A site that mixes acidic and basic side chains with exposed prolines poses an awkward chemical problem: a charge placed to attract one residue may repel its neighbor, while the proline rings offer no charge to pair with. The target here, a TonB C-terminal domain-containing protein from Pseudomonadota, presented such a surface across its helices and loops to an antibody Fv.

Target sequence: MLTALLAAVLIQTAPAPSPPPVVWAEPPRVETPPKALEAGASGSVVLRCVFMENGAATNCVVVSETPAGMGFGREAIRGVRTARAQPGQTGPREVRLNFSTR

Starting Fv: VH: QVQLVQSGAEVKKPGASVKVSCKGSGYTFADHGIHWVRQAPGQRLEWIGEIYPGDGQIKYNQKFKGRVTLTVDISASTAYMELSSLRSEDTAVYYCARTDEDEDQNHYIAIWGQGTLVTVSS VL: DVVMTQSPLSLPVTPGEPASISCRSSQSLLDRDGDNYLNWYLQKPGQSPQLLIYGASNRASGVPDRFSGSGSGTDFTLKISRVEAEDVGVYYCMQDLYISDTFGQGTKVEIK

The predicted pose of the binder on its target:
């Protein structure tokens, strides 16, 4: 009875925790792309970037872009160029940028 | 190699519909938008619309809205363009084309199918 | 809708000579970061279009360096520094800044 309960606990490990969201010293610029502005569309982008000791985001790639084909991924890449993470957040991180028409 | 292969030529009567297929190979189909463009004999290229297979987003040229339907079958890596209520002026070569992107996420039409001739005649 | 206007519409050329094609847009194709949404295509006889230039001035992969693009805003130019026989066909400019992508009328380049 007791040994079966211990085995069940070991089998049901939680998923690996996600890294915490990046805390910004200088937030990304989130300007609606021209096609999205024309369509009145909001959007969301997830980037994967490598953060430097000075807080700069480098080697960014678009992981997801919703909706596709409106230019949100391009604006996200541009928007992080001037962003700076607070100290202590070096290495690979995913960041979400939300774009609103309003 | 990245390729788009289209269905064969079609002859249709006015008022009918046509459905042109475009099969992509050599890449992950859901990751790239598919454009549809036509060219009537001796005329300029004319953009019809665009579909993104991954999220189903569709944009139509206003001229064709109501007569054209863009769809995809991701499991078959195939896009479809259906044009209804055909007229003689719809006689054209219909192309599918895939977007490509550079390192800055600039998107452009780069890879074209071979074209599908649709002839609409009495 | 954006209107794209090419000139000339017909361009007879002698091989080895330069050629120049103009494209004008009814609306600016320049975004706030200084990029132009203007592409150039060549359609050789009996073939599908092929990309030559994107973003007004960037040569696509595999395009010979005799092709160059320039211009900004509403006025754009494609130049061929030395025309070769294989360059015959119809050249199209295209804007993709606005949702309804728009092609110019085409410029037919042929050997005279």
């Amino acid at each position: 009875m007791l040994t079966a309960l211990l085995a069940a606990v070991l089998i049901q490990t939680a998923p690996a925790p996600s890294p915490p969201p990046v805390v910004w010293a200088e937030p990304p610029r989130v300007e609606t792309p021209p096609k999205a502005l024309e369509a009145g569309a909001s959007g969301s982008v997830v980037l994967r970037c490598v953060f430097m000791e000075n807080g700069a985001a480098t080697n960014c790639v678009v992981v997801s872009e919703t909706p596709a084909g409106m230019g949100f991924g391009r604006e996200a890449i541009r928007g992080v160029r001037t962003a700076r993470a607070q100290p202590g957040q070096t290495g690979p991180r995913e960041v979400r940028l939300n774009f609103s028409t309003r | 190699q990245v390729q788009l292969v289209q269905s064969g030529a079609e002859v249709k009567k006015p008022g009918a519909s046509v459905k042109v297929s475009c099969k992509g190979s050599g890449y992950t189909f859901a990751d790239h938008g598919i454009h549809w463009v036509r060219q009537a004999p001796g005329q300029r290229l004319e953009w019809i619309g665009e579909i993104y297979p991954g999220d189903g987003q569709i944009k139509y040229n206003q001229k064709f809205k109501g007569r054209v339907t863009l769809t995809v079958d991701i499991s078959a890596s195939t896009a479809y363009m259906e044009l209804s209520s055909l007229r003689s002026e719809d006689t054209a070569v219909y192309y599918c084309a895939r977007t490509d992107e550079d390192e800055d996420q600039n998107h452009y039409i780069a890879i074209w199918g071979q074209g599908t001739l649709v002839t609409v005649s009495s | 809708d954006v209107v794209m206007t090419q000139s000339p519409l017909s361009l007879p050329v002698t091989p080895g000579e330069p050629a120049s094609i103009s494209c004008r847009s009814s609306q600016s194709l320049l975004d706030r970061d200084g990029d132009n949404y203007l592409n150039w295509y060549l359609q050789k006889p009996g073939q599908s279009p092929q990309l030559l230039i994107y973003g007004a001035s960037n040569r696509a992969s595999g395009v010979p360096d005799r092709f160059s693009g320039s211009g900004s805003g509403t006025d754009f130019t494609l130049k061929i520094s030395r025309v070769e026989a294989e360059d015959v066909g119809v050249y199209y400019c295209m804007q993709d800044l606005y949702i309804s992508d728009t092609f110019g009328q085409g410029t037919k380049v042929e050997i005279k």

Every structure and binding verdict below was computed, not measured. Residues are numbered sequentially along each chain rather than by an antibody scheme. Each candidate was built on and compared with the baseline, the best design up to that point.

## Candidate 1: heavy-chain N106R and light-chain R32G

Carrying heavy-chain N106R and light-chain R32G, the Fv was predicted to bind more weakly than the starting design, which remained the baseline. Heavy-chain N106 in CDR-H3 had hydrogen-bonded to target R74. Light-chain R32 in CDR-L1 had formed salt bridges with target E31 and E75, though it lay near target R29. The variant could not be placed reliably. Losing those bridges was a plausible cost, but the two swaps could not be judged separately.

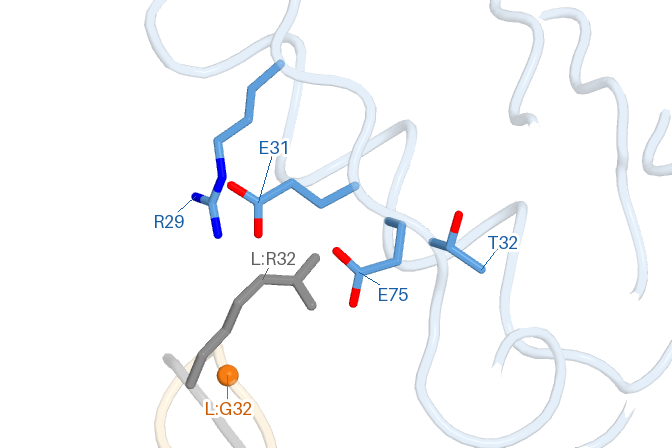
Light-chain R32G laid onto the earlier pose, with the old side chain gray, the new residue orange and target R29, E31, T32 and E75 blue. Throughout, dashed lines are the polar contacts of just the one model drawn; only those that persist from model to model count as bonds in the text.

## Candidate 2: light-chain L97F

For light-chain L97F, the computed binding verdict was favorable. Both leucine and phenylalanine at this CDR-L3 position rested against target P34. Aromatic faces pair well with proline rings, so the gain probably came from a better fit to the same partner. This candidate became the baseline.

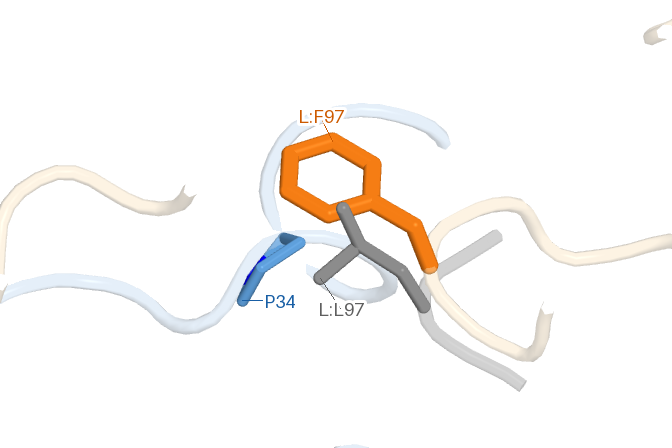
Light-chain L97F beside target P34.

## Candidate 3: heavy-chain Y52N

The modeled interaction between the target and the heavy-chain Y52N variant was essentially unaffected. In CDR-H2, tyrosine had covered target loop residues A68 and G69, whereas the smaller asparagine reached only A68. The G69 contact apparently contributed little. The baseline kept its tyrosine.

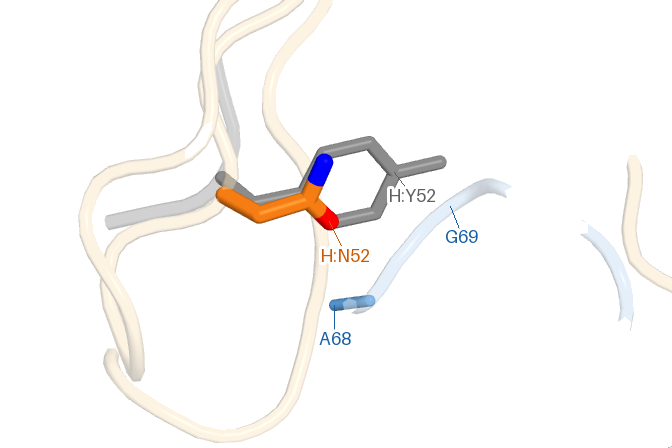
Heavy-chain Y52N with target A68 and G69.

## Candidate 4: heavy-chain Q57Y and light-chain Y37K

With heavy-chain Q57Y and light-chain Y37K, the Fv was expected to be a far weaker binder than the baseline. Heavy-chain Q57 in CDR-H2 had lain against target P67, while light-chain Y37 in CDR-L1 had touched target P34 and hydrogen-bonded to R74. No dependable pose emerged. Lysine may have been repelled by target R74, or the new tyrosine may have crowded the loop. Neither swap was kept.

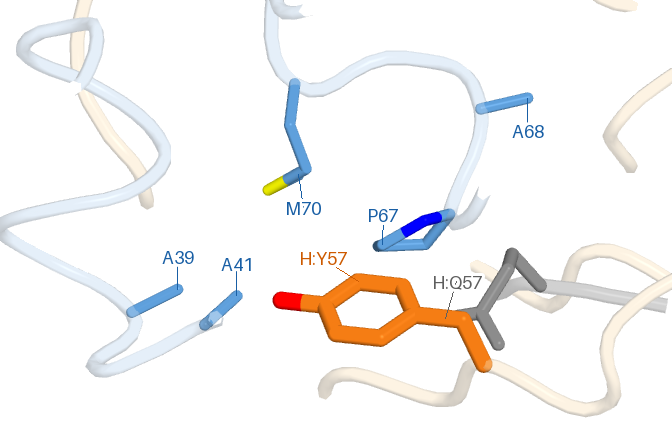
Heavy-chain Q57Y with target A39, A41, P67, A68 and M70.

## Candidate 5: light-chain F97N and Y98F

The predicted verdict on light-chain F97N and Y98F was unfavorable, and both were set aside. In CDR-L3, F98 preserved the tyrosine's packing against target E38, but N97 only grazed target P34 and K35. Heavy-chain Q105 gained a contact with target G73. Uncovering the proline seemed the likelier cause, although neither swap was tested alone.

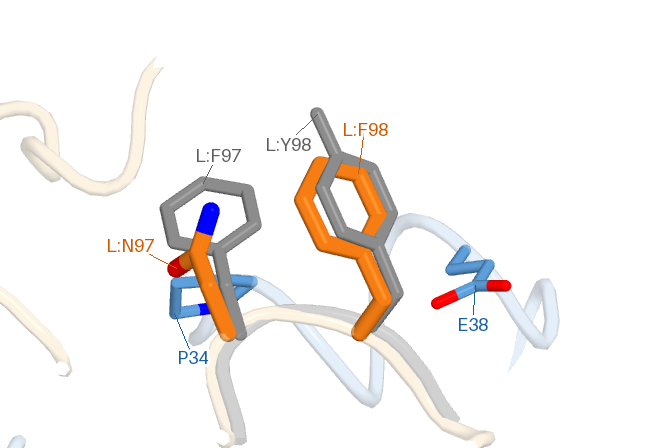
Light-chain F97N and Y98F with target P34 and E38.

## Candidate 6: heavy-chain N106T

Computed binding between the target and the heavy-chain N106T variant stayed about the same. Threonine retained asparagine's hydrogen bond to target R74 and also leaned against that residue. One small polar side chain seemed to substitute for another, and the baseline stood.

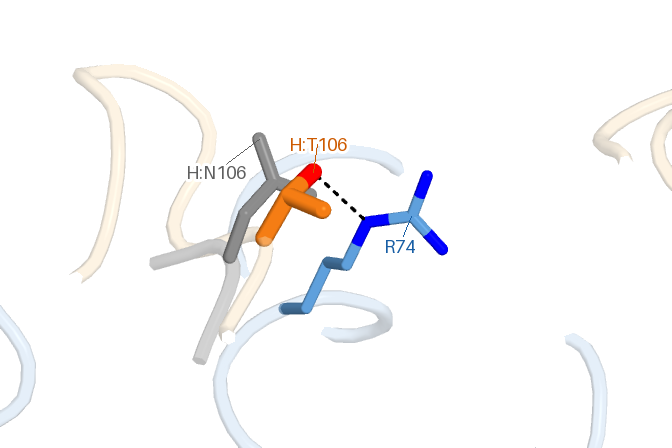
Heavy-chain N106T beside target R74.

## Candidate 7: light-chain R32L

Carrying light-chain R32L, the Fv was predicted to bind far more weakly. In the baseline, the arginine formed a salt bridge with target E31 and a hydrogen bond to the backbone of target T32. Leucine could supply neither, which may explain the loss, although its own placement was uncertain. Together with candidate 1, this suggested a need for arginine, which was retained.

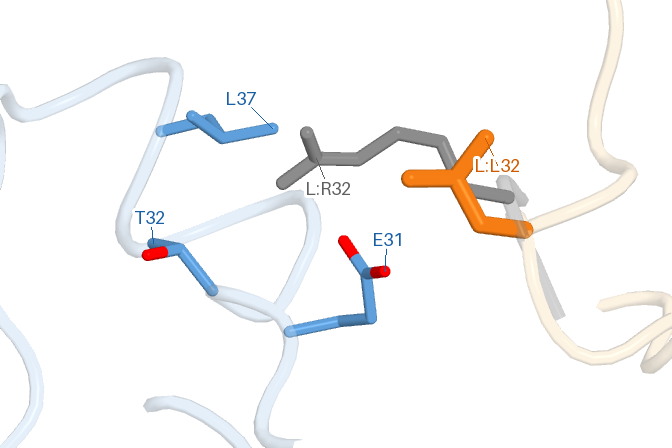
Light-chain R32L laid onto the earlier pose, with target E31, T32 and L37.

## Candidate 8: heavy-chain K59L

For heavy-chain K59L, the modeled verdict was strongly unfavorable. This CDR-H2 lysine had donated a hydrogen bond to the backbone of target G69. The variant yielded no trustworthy arrangement, but a shorter side chain with no donor would presumably have lost that hold on the loop. Lysine stayed.

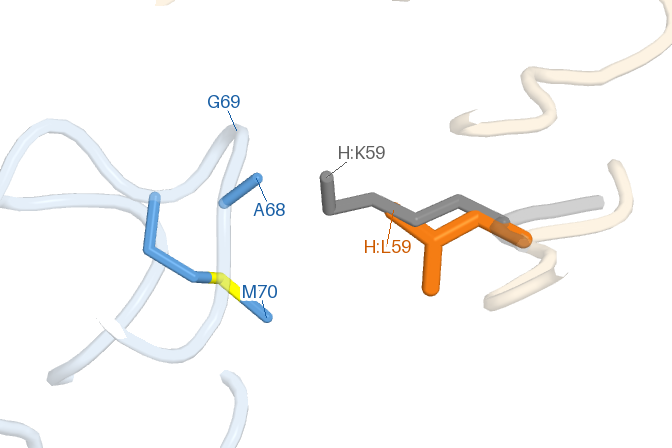
Heavy-chain K59L laid onto the earlier pose, with target A68, G69 and M70.

## Candidate 9: heavy-chain Y108I

The predicted interaction with the heavy-chain Y108I variant suffered greatly, and the swap was dropped. The contacts did not explain this: the tyrosine had no consistent target partner, and the variant's pose was unresolved. The ring may have supported the shape of CDR-H3 or the pairing of the two chains.

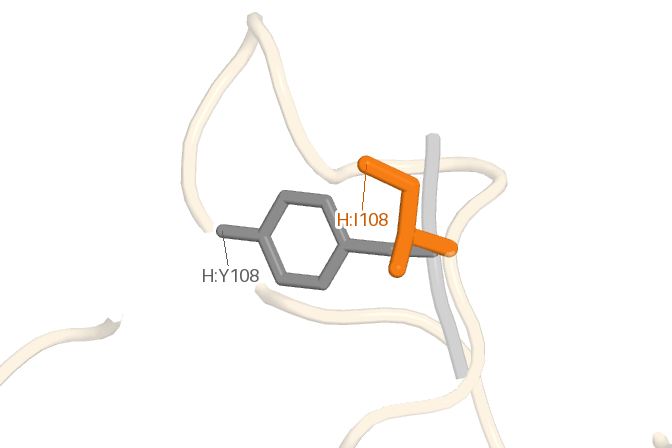
Heavy-chain Y108I laid onto the earlier pose, with no target residue close enough to draw.

## Candidate 10: light-chain D31F

With light-chain D31F, the Fv was expected to bind more strongly than the baseline. This CDR-L1 aspartate had bridged to target R74 while sitting near the like charge of target E75. Phenylalanine instead lay against target E31, P33, P34 and E75, suggesting that broad packing was worth more than a charge with mixed neighbors.

Nearby, light-chain R32 moved its salt bridge from target E31 to E75 while packing against E31. Light-chain D35 replaced D33 in the unfavorable approach to target E75, and light-chain Y37 lost its hydrogen bond to target R74. D31F joined L97F in the baseline.

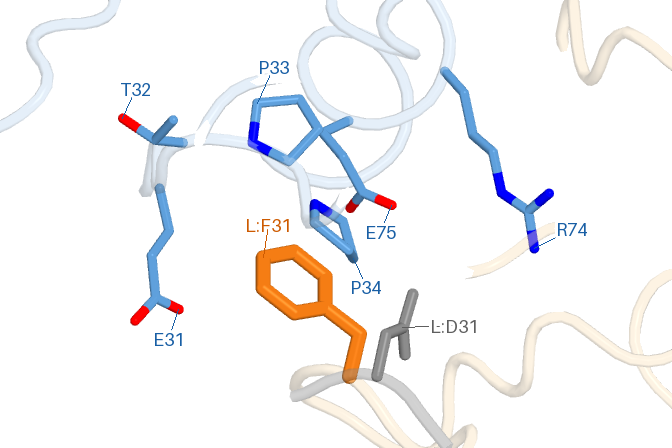
Light-chain D31F with target E31, T32, P33, P34, R74 and E75.

## Candidate 11: light-chain F97Y and D101Y

The computed verdict on light-chain F97Y and D101Y was strongly unfavorable. In CDR-L3, F97 had covered target P34 and D101 had formed a salt bridge with target K35. The variant had no reliable pose, so the lost charge, the extra bulk or the added hydroxyl near the proline could each have mattered. Neither swap went forward.

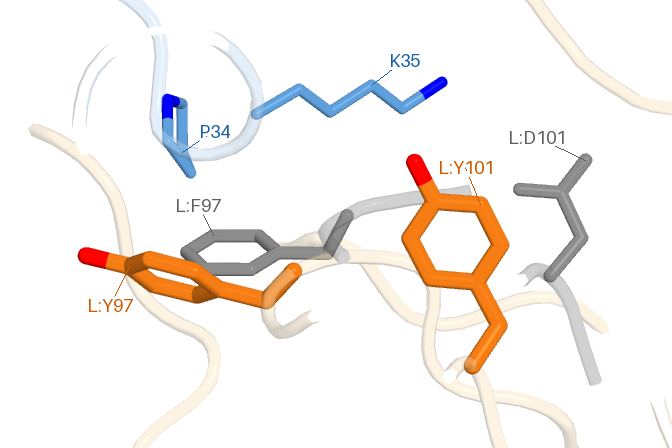
Light-chain F97Y and D101Y with target P34 and K35.

## Candidate 12: light-chain D96E

The modeled interaction with the light-chain D96E variant was largely unchanged. This CDR-L3 aspartate had only brushed target K35 and R74, and glutamate only brushed K35. The longer acid apparently found no useful new partner, and the baseline held.

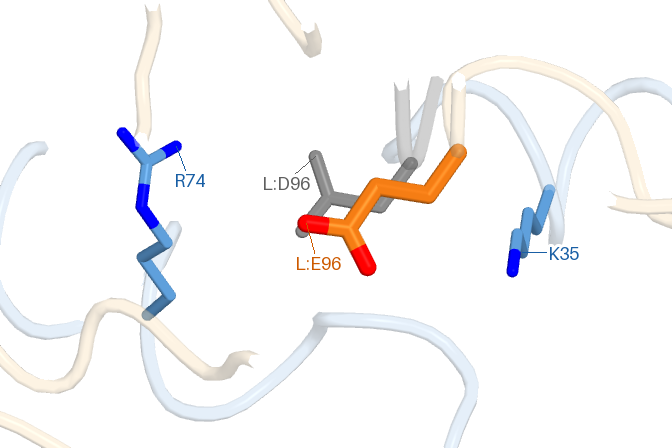
Light-chain D96E with target K35 and R74.

## Candidate 13: heavy-chain Q105G

Carrying heavy-chain Q105G, the Fv was predicted to bind about as well as the baseline. The CDR-H3 glutamine had rested on target strand residue V62, whereas glycine made only glancing contact with target R74 and I77. The side chain seemed dispensable, but the swap was not adopted.

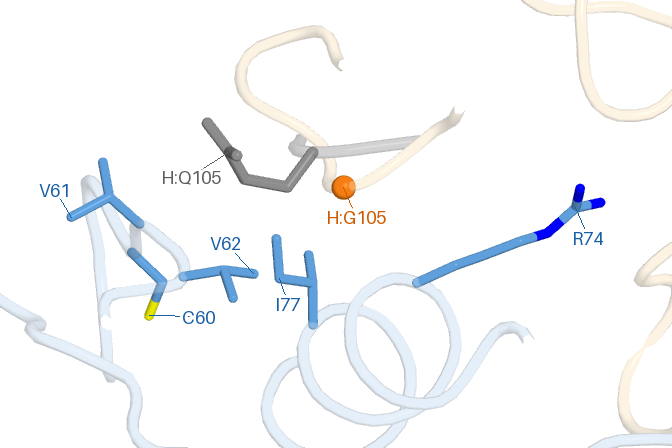
Heavy-chain Q105G with target C60, V61, V62, R74 and I77.

## Candidate 14: heavy-chain N106R and light-chain G34D

For heavy-chain N106R with light-chain G34D, the predicted verdict was favorable, and both entered the baseline. Heavy-chain N106 had by now scarcely reached target R74, whereas arginine packed against it. In CDR-L1, light-chain D34 turned glycine's marginal contact with target R78 into a salt bridge. Heavy-chain D104 also gained a backbone hydrogen bond to target R74.

An acid suited this basic helix, and arginines can stack despite their like charges, but neither swap could claim the gain alone. N106R had also appeared in candidate 1, a reminder that a pair's outcome need not describe each member.

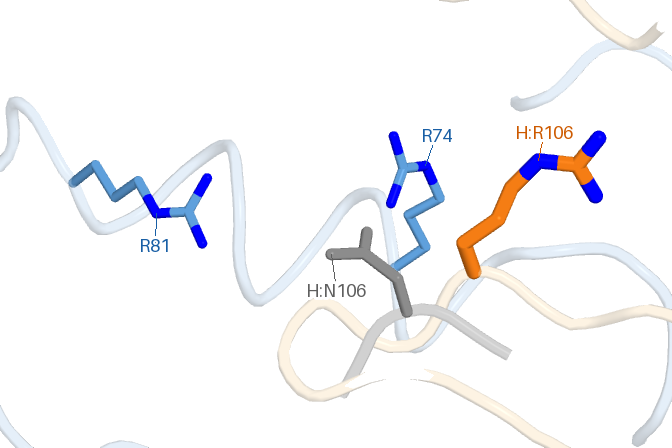
Heavy-chain N106R with target R74 and R81.

## Candidate 15: light-chain D35L

The computed interaction with the light-chain D35L variant suffered. This CDR-L1 aspartate had formed salt bridges with target R74 and R78, while leucine merely lay against them. Those bridges probably outweighed the repulsion from target E75.

CDR-H3 contacts shifted too. Heavy-chain D104 lost its bonds to target R74 and R81, and heavy-chain Q105 left target V62. Heavy-chain E103 picked up target V61 and V62, and heavy-chain H107 met target G73. The swap was not kept.

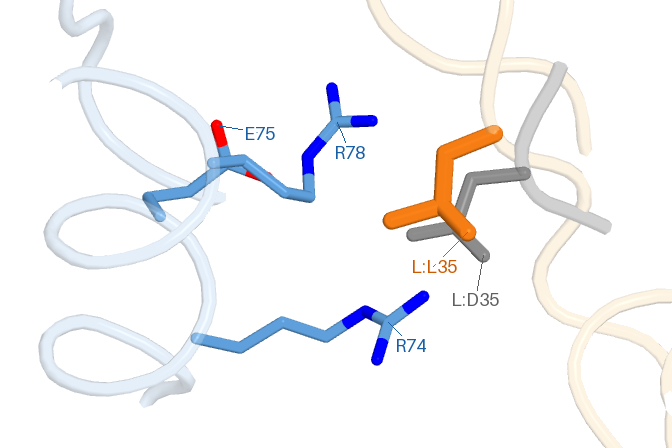
Light-chain D35L with target R74, E75 and R78.

## What the predictions favored

The best design combined light-chain D31F, G34D and L97F with heavy-chain N106R. It ranked far above the start in predicted binding, with a confidently modeled interface.

Final Fv: VH: QVQLVQSGAEVKKPGASVKVSCKGSGYTFADHGIHWVRQAPGQRLEWIGEIYPGDGQIKYNQKFKGRVTLTVDISASTAYMELSSLRSEDTAVYYCARTDEDEDQRHYIAIWGQGTLVTVSS VL: DVVMTQSPLSLPVTPGEPASISCRSSQSLLFRDDDNYLNWYLQKPGQSPQLLIYGASNRASGVPDRFSGSGSGTDFTLKISRVEAEDVGVYYCMQDFYISDTFGQGTKVEIK

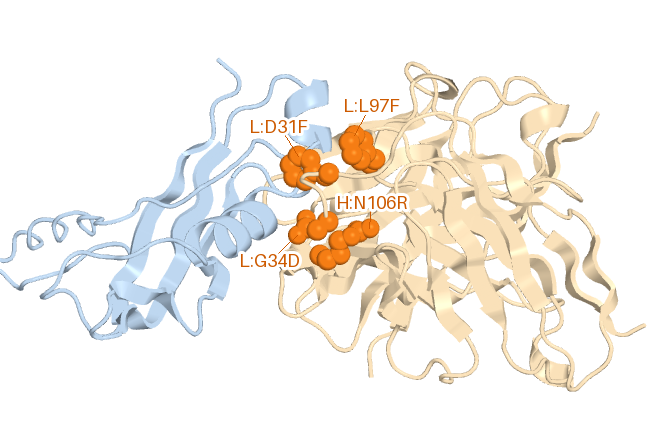
The whole final complex, with the target pale blue, the binder pale orange and side chains that differ from the start as orange spheres.

The predictions favored phenylalanines at light-chain 31 and 97 around target P34, surrounded by matched charges. Light-chain D34 and D35 and heavy-chain D104 served the target's R74, R78 and R81 helix, while light-chain R32 met target E31 and E75. Heavy-chain K59 supplied a donor for the target G69 backbone. Support for light-chain D34, Y37 and D101 and heavy-chain R106 came only from paired swaps, and heavy-chain D104 was never varied.

Heavy-chain 52 and 105 and light-chain 96 tolerated the replacements tried. The changes to avoid were aliphatic substitutes for light-chain R32 or D35, for heavy-chain K59, and for heavy-chain Y108 despite its lack of steady target contact. Overall, the modeled site preferred aromatic rings over its prolines and charged side chains where they had good polar partners.